Researcher: The target is an ABC-type quaternary amine transporter, and the binder is a nanobody.

Target sequence: MIAVENVSKTYGGQTALAATSLDFAEGKTTVLIGPSGCGKSTLLRIIVGLITPDAGRVALDGQEMTPASAERLRHGIGYVIQDGGLFPHLTAERNVTLLARFLGRPNGEMEGRVKELADLVQLPRESLARFPANLSGGQRQRVGLMRALMLDPKLLLLDEPLGALDPITRYELQTQLKEIFERLGKTVILVTHDMGEAAYFATGEIVLMQSGKIVQRGSLDDLLERPAQPYVSQFIRAQRSPLADVPEVPSA

Starting nanobody, numbered straight along the chain: QVQLQESGGGLVQAGGSLRLSCAASGNISSLKFMGWYRQAPGKERELVASIIAGIEIGYADSVKGRFTISRDNAKNTVYLQMNSLKPEDTAVYYCAAAVSLLGPSPGFREGDMNYWGQGTQVTVSS

Structure prediction before any mutation:
């Protein structure tokens, strides 16, 4: 269970996130959507404890996220960023195991977990010895997902996980991510600016943000058929793909 | 809350050497990463050398065997010894540090528990 209670953040007099309260359905994917600068990445960074809010609090399983507790609590959070966020001078395997090695986990435990995760994300085992420069964008993102899952976290946070990928690779990884989320039953918070991704991934609520505030939350139907204000419809129309009606290929 | 100050840049002829220093001050006990990045005109910032968790040392392929990163914990200073310099090494060199092992992403920003120095110019003349 994660609780966000009245959190806010201001940078140099500019509000990045106005006082925000959110709850996230356990075992579901909640999607945060909105334009660049709307506060969704700031909120994610507050939740993972990388940014201390100016007011309010975050709790993970009843434990408050503070500067003193953040390092420990982050072990229960998997964080995936755009294009993997990998250290370029470490191999894929050393990127995946970095935190576990820092924590002193046994080599045998790490080796077994890496094999399990490589199978899960469908990364060829030979790719583990490669450096990020010798991986495709999709492979780097899969390595980033393995890194995020290494300590078997209860919560996954994904910040624009598909944003740097070509359309075909994006479609392939999108399908795999959904299958992985369903298979693992993790609580997921996914940040995107793409309404198609929101529609595809959300099994909990879609939360539309603008200018540091929640504009509307609910199902896709709520946003489409019962917009809380004209901006909701404007945002959705601005995001529509001309090919939005192309049927999806069933996953294997 | 962490401040990084680079020094040691300058103009040098090809084949020469320079030693960059990055002094860290402030709340440095929690740093998990320290490293050197560089950015040539028109190119993205790239990681050149790093020390992760105090024991993982890594280098970009383009500098292996020529550059050496080291850390003096007593002075809270990280050094980059650059030998056999080439015109291709011309860039602004930035010291970077992080309190998290989530890994730096391209386009680091202040306030993400990642810290950057102001940069020091290294120019290698032919």
């Amino acid at each position: 269970m994660i609780a966000v209670e009245n959190v806010s953040k201001t940078y140099g007099g500019q509000t990045a996130l106005a006082a925000t309260s959110l709850d996230f359905a356990e075992g579901k994917t909640t999607v945060l959507i909105g334009p660049s600068g709307c506060g969704k990445s700031t909120l994610l960074r507050i939740i993972v404890g990388l940014i201390t809010p100016d007011a309010g609090r975050v709790a993970l399983d009843g434990q408050e996220m503070t500067p003193a507790s953040a390092e420990r609590l982050r072990h229960g959070i998997g964080y995936v960023i755009q294009d993997g966020g990998l250290f370029p001078h470490l191999t894929a395997e050393r990127n995946v195991t970095l935190l576990a090695r820092f924590l002193g986990r046994p080599n045998g435990e790490m080796e077994g977990r890496v094999k399990e995760l490589a199978d899960l994300v469908q990364l060829p085992r030979e790719s583990l010895a490669r450096f990020p420069a010798n991986l495709s964008g999709g492979q780097r993102q899969r390595v980033g997902l393995m890194r995020a899952l290494m300590l078997d976290p209860k919560l996954l946070l994904l910040d624009e996980p598909l944003g740097a990928l070509d359309p075909i690779t994006r479609y392939e990884l999108q399908t795999q991510l959904k299958e992985i989320f369903e298979r693992l039953g993790k609580t997921v918070i996914l940040v995107t600016h793409d309404m198609g991704e929101a529609a595809y991934f959300a099994t909990g609520e879609i939360v539309l943000m603008q200018s540091g505030k929640i504009v509307q939350r609910g199902s896709l139907d709520d946003l489409l058929e019962r917009p809380a204000q004209p901006y909701v419809s404007q945002f959705i129309r601005a995001q529509r793909s001309p090919l939005a009606d192309v049927p999806e290929v069933p996953s294997a | 809350q962490v401040q990084l100050q680079e020094s040691g840049g300058g103009l040098v002829q090809a084949g020469g050497s320079l030693r960059l220093s990055c002094a860290a001050s402030g709340n440095i006990s929690s740093l998990k990463f320290m490293g050197w990045y560089r950015q040539a005109p028109g190119k993205e910032r790239e990681l050149v050398a790093s020390i992760i968790a105090g024991i993982e040392i890594g280098y970009a392929d383009s500098v292996k065997g020529r550059f050496t990163i080291s850390r003096d914990n007593a002075k809270n200073t990280v050094y980059l010894q650059m030998n056999s310099l080439k015109p291709e090494d011309t860039a602004v060199y930035y010291c970077a540090a992080a309190v998290s092992l989530l890994g730096p992403s391209p386009g680091f920003r202040e306030g993400d528990m990642n810290y950057w120095g102001q940069g020091t110019q290294v120019t290698v003349s032919s």

No laboratory measurement stands behind what follows: the structures are computed, and so is each verdict, which comes from a prediction model's own rating of the interface.

The first variant changes CDR3 in three places: P to L at position 104, P to F at position 106 and F to G at position 108. What do the old residues touch?

Modeller: P104 rests against the target's F87, while P106 and F108 have no lasting contact. The variant ranks far higher than the starting sequence, so all three edits are kept and it becomes the parent sequence. L104 stays on F87, and F106 now lies against the target's G85, L86, F87 and P88. G108 touches nothing. The binder also shifts, with S100 gaining a hydrogen bond to the target's R74 and S50 losing one to H89. A likely reason is the nonpolar surface that F106 adds, though the edits are not tested separately.

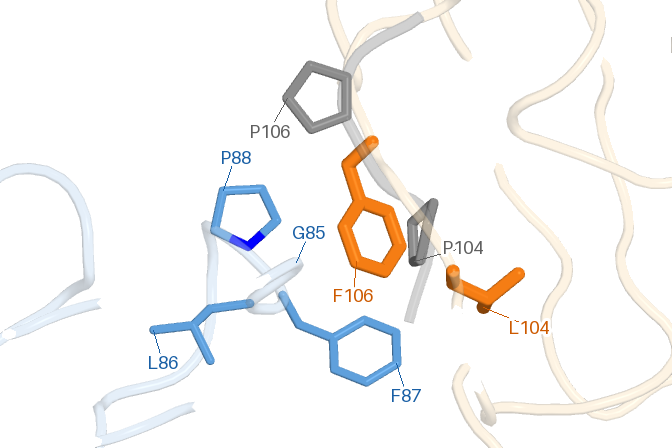
Close-up of P to F at position 106 and P to L at position 104, with the old side chains in gray, the new ones in orange and the target's G85, L86, F87 and P88 in blue. These views use one predicted model apiece and draw its polar contacts as dashes; the discussion ignores those that don't recur across predictions.

Researcher: Next come M to L at position 34 in CDR1, A to L at position 53 and G to A at position 58 in CDR2, and V to P at position 99 in CDR3. A53 sits on the target's F102, G58 and V99 only graze H89 and R74, and M34 faces no target residue.

Modeller: This set is computed to be favorable, and all four edits join the parent sequence. L53 reaches the target's L98 as well as F102, and A58 now rests on H89. L34 and P99 make no steady contact. The pose moves again: F106 turns toward Y79, and the backbones of G107 and the target's G85 hydrogen-bond. The larger nonpolar side chain at position 53 probably helps, but its share can't be separated from the rest.

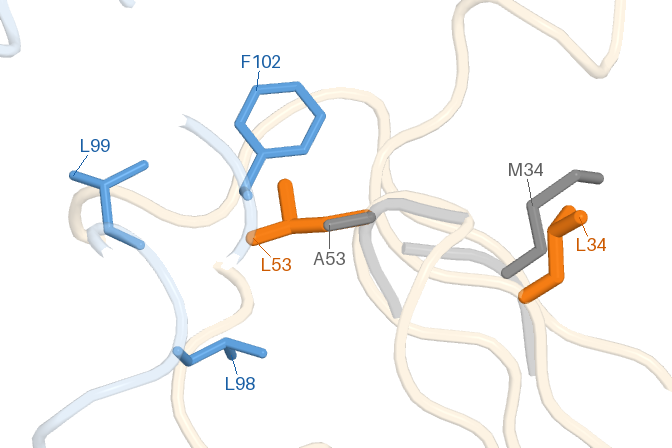
Close-up of A to L at position 53 and M to L at position 34, with the target's L98, L99 and F102.

Researcher: What about I to F at position 52 and Y to H at position 59 in CDR2, with L to Y at position 104 and G to E at position 108 in CDR3?

Modeller: In the parent sequence, I52 packs against the target's F87 and L98, and L104 against R45 and L50. Y59 and G108 merely graze H89 and F87. The variant ranks about level, so the parent sequence stays. F52 keeps both of its contacts, Y104 moves to F87, H59 still grazes H89, and E108 touches nothing. Elsewhere, R109 gains a salt bridge to the target's D159, while F33 loses F87 and the G107 backbone bond disappears. Perhaps these gains and losses offset each other.

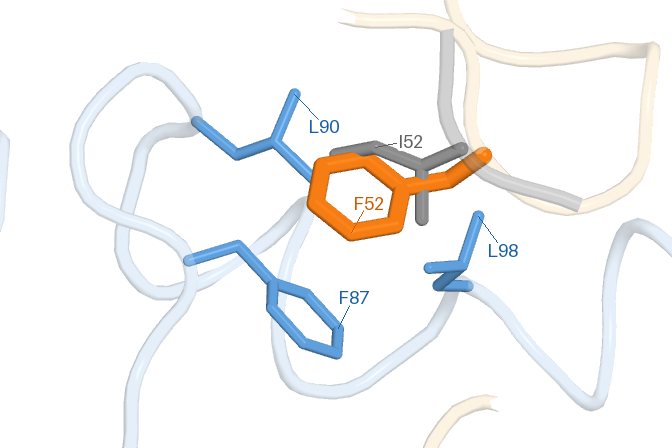
Close-up of I to F at position 52, with the target's F87, L90 and L98.

Researcher: Now E to N at position 56 in CDR2, plus L to I at position 102 and S to D at position 105 in CDR3. E56 holds salt bridges to the target's R94 and R101 and leans on L90. L102 covers L50 and R74, and S105 grazes F87.

Modeller: The variant ranks far lower, and none of it is carried forward. N56 retains only a hydrogen bond to R94. I102 keeps its contacts and adds Y79, whereas D105 has none. Nearby, I55 and A58 lose contacts too. The plainest inference is that neutral N cannot replace the charge pairing of E with two arginines, though the other edits may contribute.

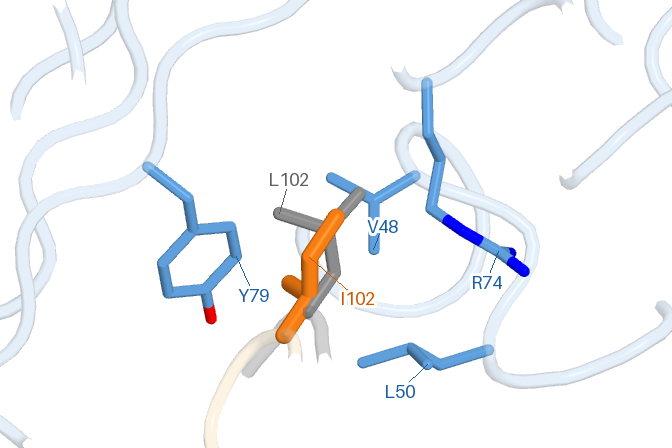
Close-up of L to I at position 102, with the target's V48, L50, R74 and Y79.

Researcher: Three more in CDR3: L to K at position 101, L to F at position 104 and G to L at position 108. What do they replace?

Modeller: L101 packs on the target's F87, L104 on R45 and L50, and G108 only grazes F87. Together the edits are computed to be unfavorable, and the parent sequence is unchanged. L108 does gain F87 and P88, plus a backbone bond to the backbone of G85. But F104 touches nothing, and K101 keeps only a backbone hydrogen bond to R74. Trading a nonpolar side chain for a charged one at position 101 may be part of the cost.

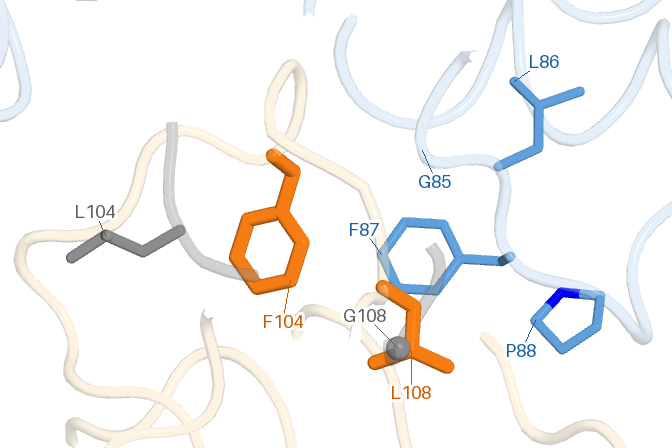
Close-up of L to F at position 104 and G to L at position 108, with the target's G85, L86, F87 and P88.

Researcher: Consider E to D at position 56 and A to L at position 58, both in CDR2, with L to D at position 104 in CDR3. E56 pairs with R94 and R101, A58 rests on H89, and L104 on R45 and L50.

Modeller: This variant ranks far lower and is set aside. The model finds no placement it trusts, so there are no new contacts to read. One possible cause is the negative charge that D104 puts where a nonpolar side chain was, but the edits can't be told apart.

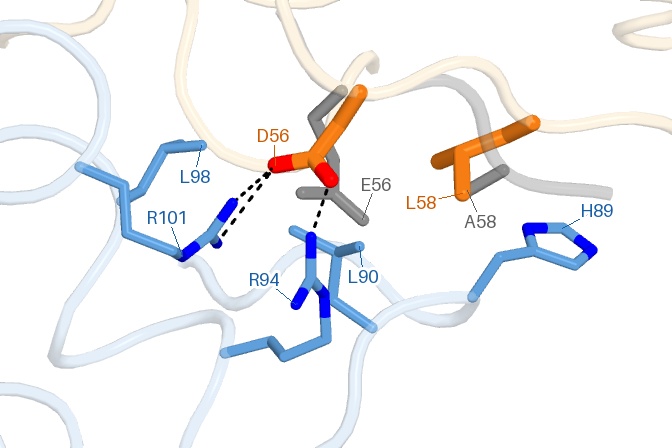
Close-up of E to D at position 56 and A to L at position 58, with the target's H89, L90, R94, L98 and R101.

Researcher: And E to L at position 56, with G to L at position 103 and F to V at position 106 in CDR3?

Modeller: E56 is the residue bridging the target's two arginines. G103 grazes L50 and Y79, and F106 packs on Y79, G85 and R147. The outcome is strongly unfavorable by computation, again without a trustworthy pose, and the parent sequence holds. L56 has no charge to offer R94 and R101, which probably matters. The contacts cannot say how much the other two edits add.

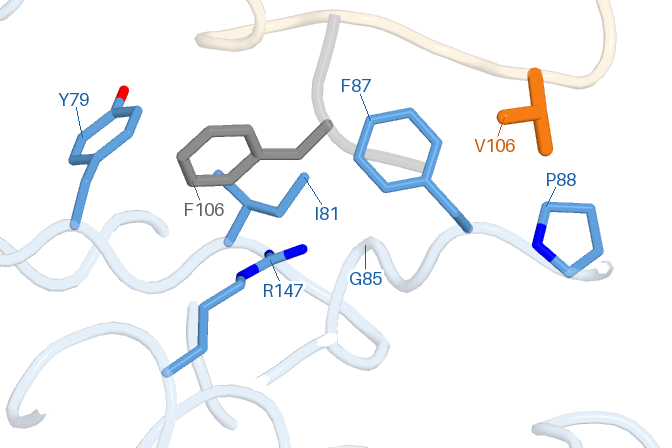
Close-up of F to V at position 106, with the target's Y79, I81, G85, F87, P88 and R147.

Researcher: The next set is F to Y at position 33 in CDR1, I to T at position 52 and Y to F at position 59 in CDR2, and G to A at position 107 in CDR3. F33 and I52 both meet the target's F87, I52 also meets L98, Y59 grazes H89, and G107 bonds to G85 through its backbone.

Modeller: It ranks far lower, and the parent sequence remains. No reliable pose emerges, so the cause is open. T52 is smaller and more polar than I, which would suit the nonpolar F87 and L98 less well.

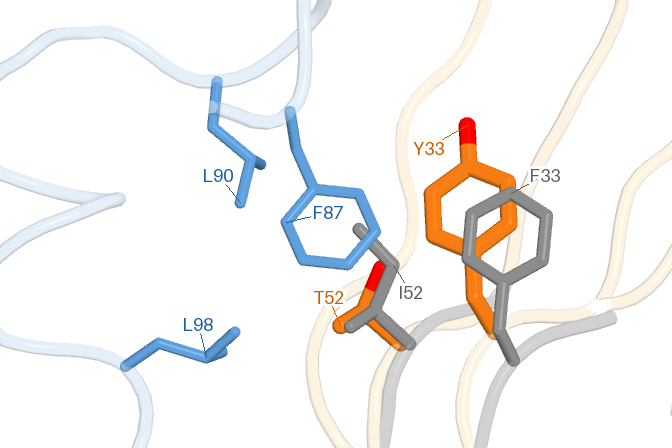
Close-up of I to T at position 52 and F to Y at position 33, with the target's F87, L90 and L98.

Researcher: Then G to I at position 103, M to L at position 113 and N to D at position 114, all in CDR3. G103 grazes L50 and Y79, and the other two touch nothing.

Modeller: The variant ranks higher, so these three edits are kept in a new parent sequence. I103 packs on the target's F87, while L113 and D114 remain clear of the target. L101 now rests on E71 and F102, and L104 reaches L98, although K32 gives up its salt bridge to E71. The new nonpolar contact at position 103 is the likeliest contributor, being the only direct one among the edits.

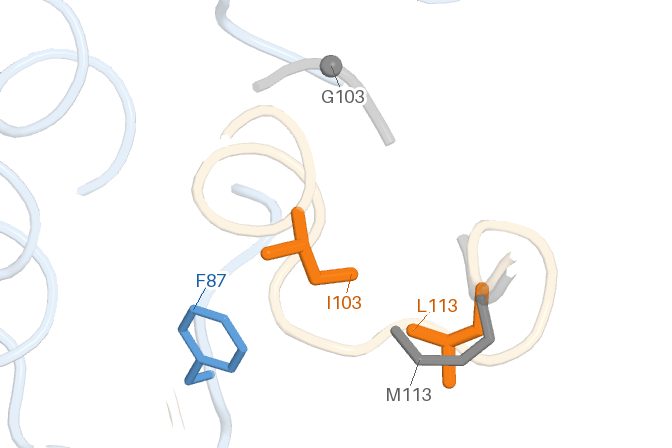
Close-up of G to I at position 103 and M to L at position 113, with the target's F87.

Researcher: What of L to M at position 53 and A to P at position 58 in CDR2, with I to Q at position 103 and R to N at position 109 in CDR3?

Modeller: L53 covers L98 and F102, A58 covers H89 and L90, I103 sits on F87, and R109 grazes I81 and Q82. The edits are computed to be unfavorable as a group and are dropped. M53 and P58 keep the old contacts, but Q103 leaves F87 for L50 and N109 touches nothing. L101 also comes away from E71 and F102. Polar Q is probably a poorer partner for F87 than I.

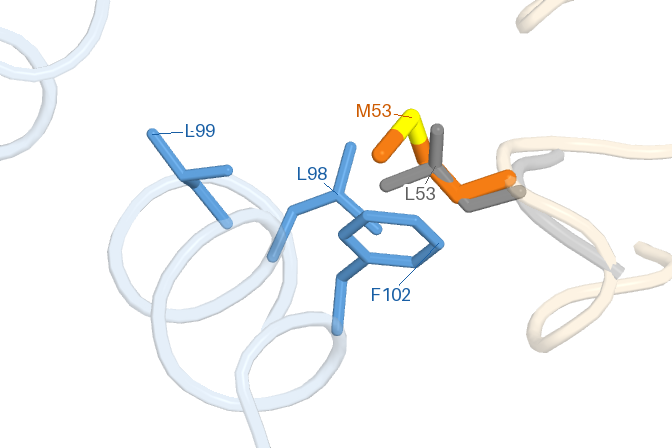
Close-up of L to M at position 53, with the target's L98, L99 and F102.

Researcher: Now L to F at position 31 in CDR1, with G to E at position 111 and D to N at position 112 in CDR3. None of the old residues touches the target.

Modeller: The ranking barely moves, and the parent sequence stays. The new residues don't reach the target either. K32 regains its salt bridge to E71, and R109 bonds to the backbone of Q82, yet neither lifts the ranking.

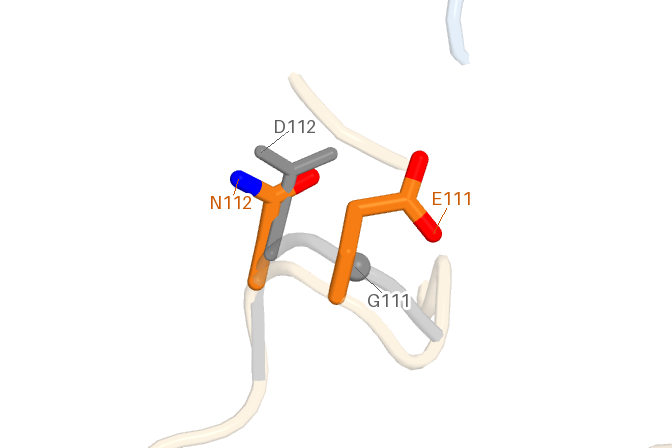
Close-up of D to N at position 112 and G to E at position 111, with no target residue close enough to be drawn.

Researcher: And L to F at position 31 with E to P at position 110 and G to E at position 111? These old residues are also clear of the target.

Modeller: This too ranks about the same, and nothing is carried forward. The replacements make no steady contact, which fits the lack of effect.

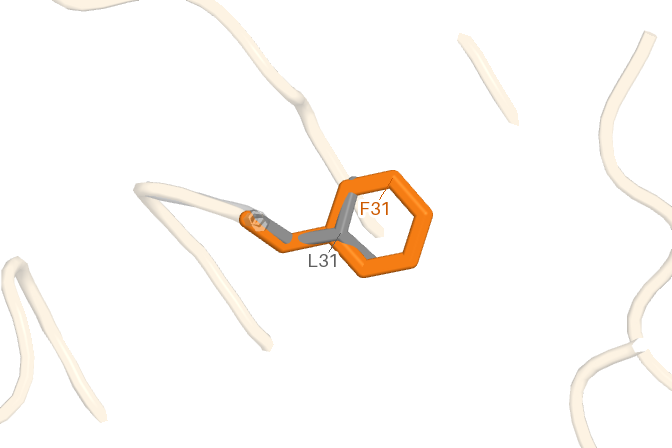
Close-up of L to F at position 31, with no target residue close enough to be drawn.

Researcher: Next, F to K at position 33 in CDR1, I to W at position 52 in CDR2, and S to T at position 100 and L to W at position 102 in CDR3.

Modeller: F33 sits on F87; I52 on F87, L90 and L98; L102 on V48, L50 and R74. S100 hydrogen-bonds to R74. The variant ranks far lower, with no dependable pose, and the parent sequence is kept. K33 would set a charge against aromatic F87, a plausible problem, but the four edits are not separated.

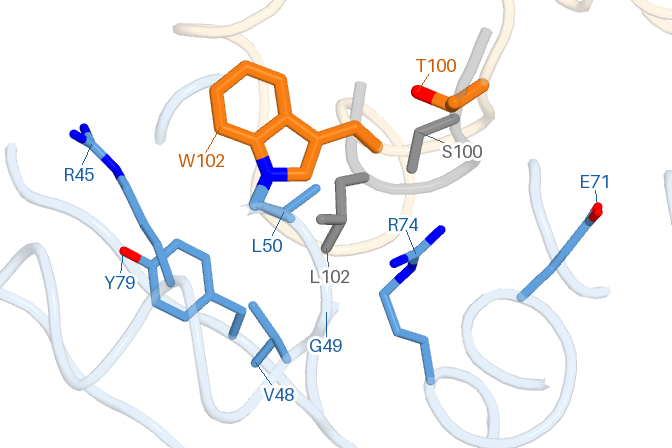
Close-up of L to W at position 102 and S to T at position 100, with the target's R45, V48, G49, L50, E71, R74 and Y79.

Researcher: Take E to D at position 56 in CDR2, with L to W at position 102, I to L at position 103 and S to Y at position 105 in CDR3. S105 packs on the target's Y79 and makes a backbone hydrogen bond to R147; the others touch what they did before.

Modeller: It ranks level with the parent sequence, which stays. D56 keeps both salt bridges, W102 keeps its contacts and adds Y79, and L103 remains on F87. Y105 keeps its contacts and adds a side-chain hydrogen bond to the backbone of I77. Charge at 56 and nonpolar character at 102 and 103 are preserved, which may be why little changes.

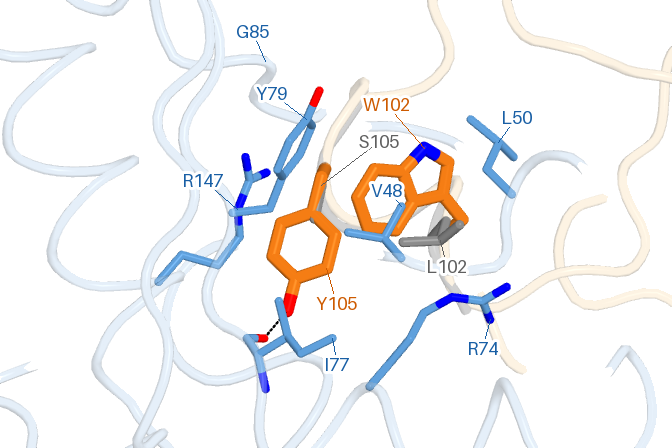
Close-up of S to Y at position 105 and L to W at position 102, with the target's V48, L50, R74, I77, Y79, G85 and R147.

Researcher: What about I to T at position 52 in CDR2, with L to R at position 101 and G to Y at position 107 in CDR3? I52 packs on F87, L90 and L98. L101 packs on E71, L99 and F102 and bonds to E71 through its backbone, and G107 pairs with the backbone of G85.

Modeller: The set is computed to be strongly unfavorable, and the parent sequence is retained. No confident arrangement results, so the contacts can't assign blame. Polar T52 among nonpolar target residues is again one candidate.

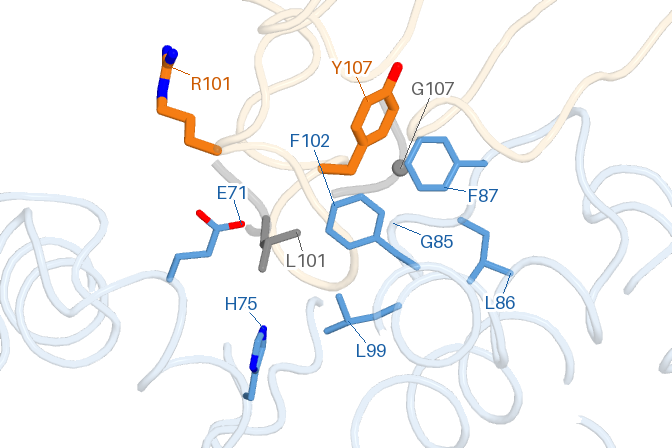
Close-up of G to Y at position 107 and L to R at position 101, with the target's E71, H75, G85, L86, F87, L99 and F102.

Researcher: And I to V at position 55 and Y to P at position 59 in CDR2, with P to A at position 99 and F to Q at position 106 in CDR3? I55 packs on L98, R101 and F102, and F106 on L50, Y79 and I81. Y59 and P99 only graze H89 and E71.

Modeller: It ranks far lower, so the parent sequence stands. V55 loses its steady contacts and Q106 keeps only I81, while P59 and A99 still graze the same residues. Polar Q likely replaces the aromatic contacts of F poorly, though the loss at position 55 may count as well.

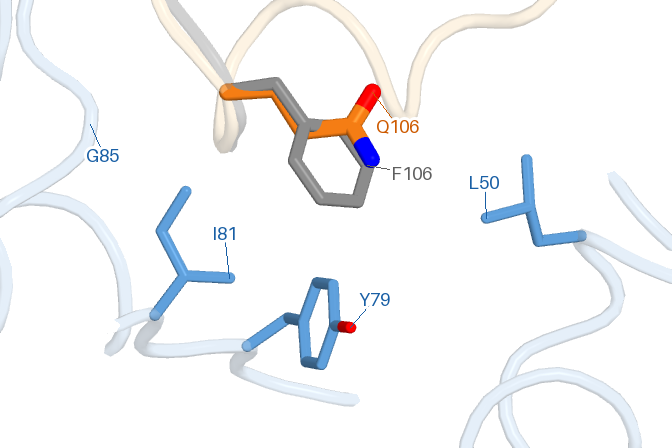
Close-up of F to Q at position 106, with the target's L50, Y79, I81 and G85.

Researcher: Which sequence is best overall?

Modeller: The one that took in I103, L113 and D114 on top of the two earlier sets of kept edits. It ranks far higher than the starting sequence, and its interface is predicted with confidence.

Final nanobody: QVQLQESGGGLVQAGGSLRLSCAASGNISSLKFLGWYRQAPGKERELVASIILGIEIAYADSVKGRFTISRDNAKNTVYLQMNSLKPEDTAVYYCAAAPSLLILSFGGREGDLDYWGQGTQVTVSS

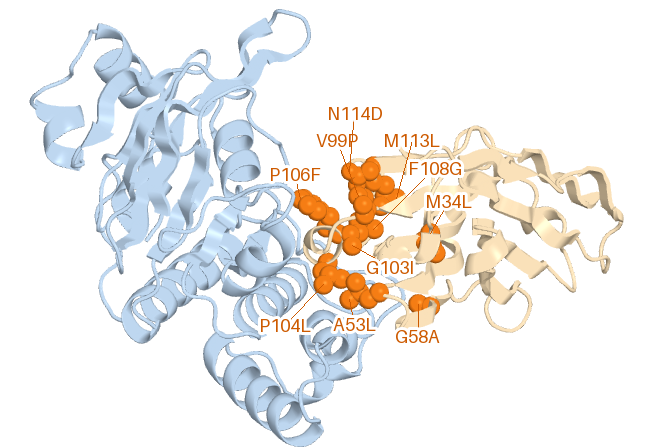
The whole final complex, with the target in pale blue, the binder in pale orange and the side chains that differ from the start as orange spheres.

Researcher: What does this target want from a binder?

Modeller: The predictions favor a negative charge at position 56, facing the target's R94 and R101. E serves, and D holds in one variant but not in another with different companions; N and L appear only in variants that rank far lower.

Around F87, L98 and F102, they favor nonpolar side chains: F at 33, I or F at 52, L at 53, I at 55, and I or L at 103. T at 52 and Q at 103 occur only in losing sets. L suits 101, where K and R both accompany losses. At 104, L or Y holds up, while D and F come with lower rankings.

Position 106 favors aromatic F near L50, Y79 and I81, since V and Q both sit in variants that rank far lower. G at 107 is the safer choice for its backbone bond to G85. W at 102 remains unresolved, level in one set and far lower in another.

Positions 31, 110, 111 and 112 lie clear of the target, and the edits tried there change little. The main things to avoid are losing the charge at 56 and placing polar or charged side chains in the nonpolar patch. Because edits came in groups, these are leanings, and whether any of these sequences really binds is unknown.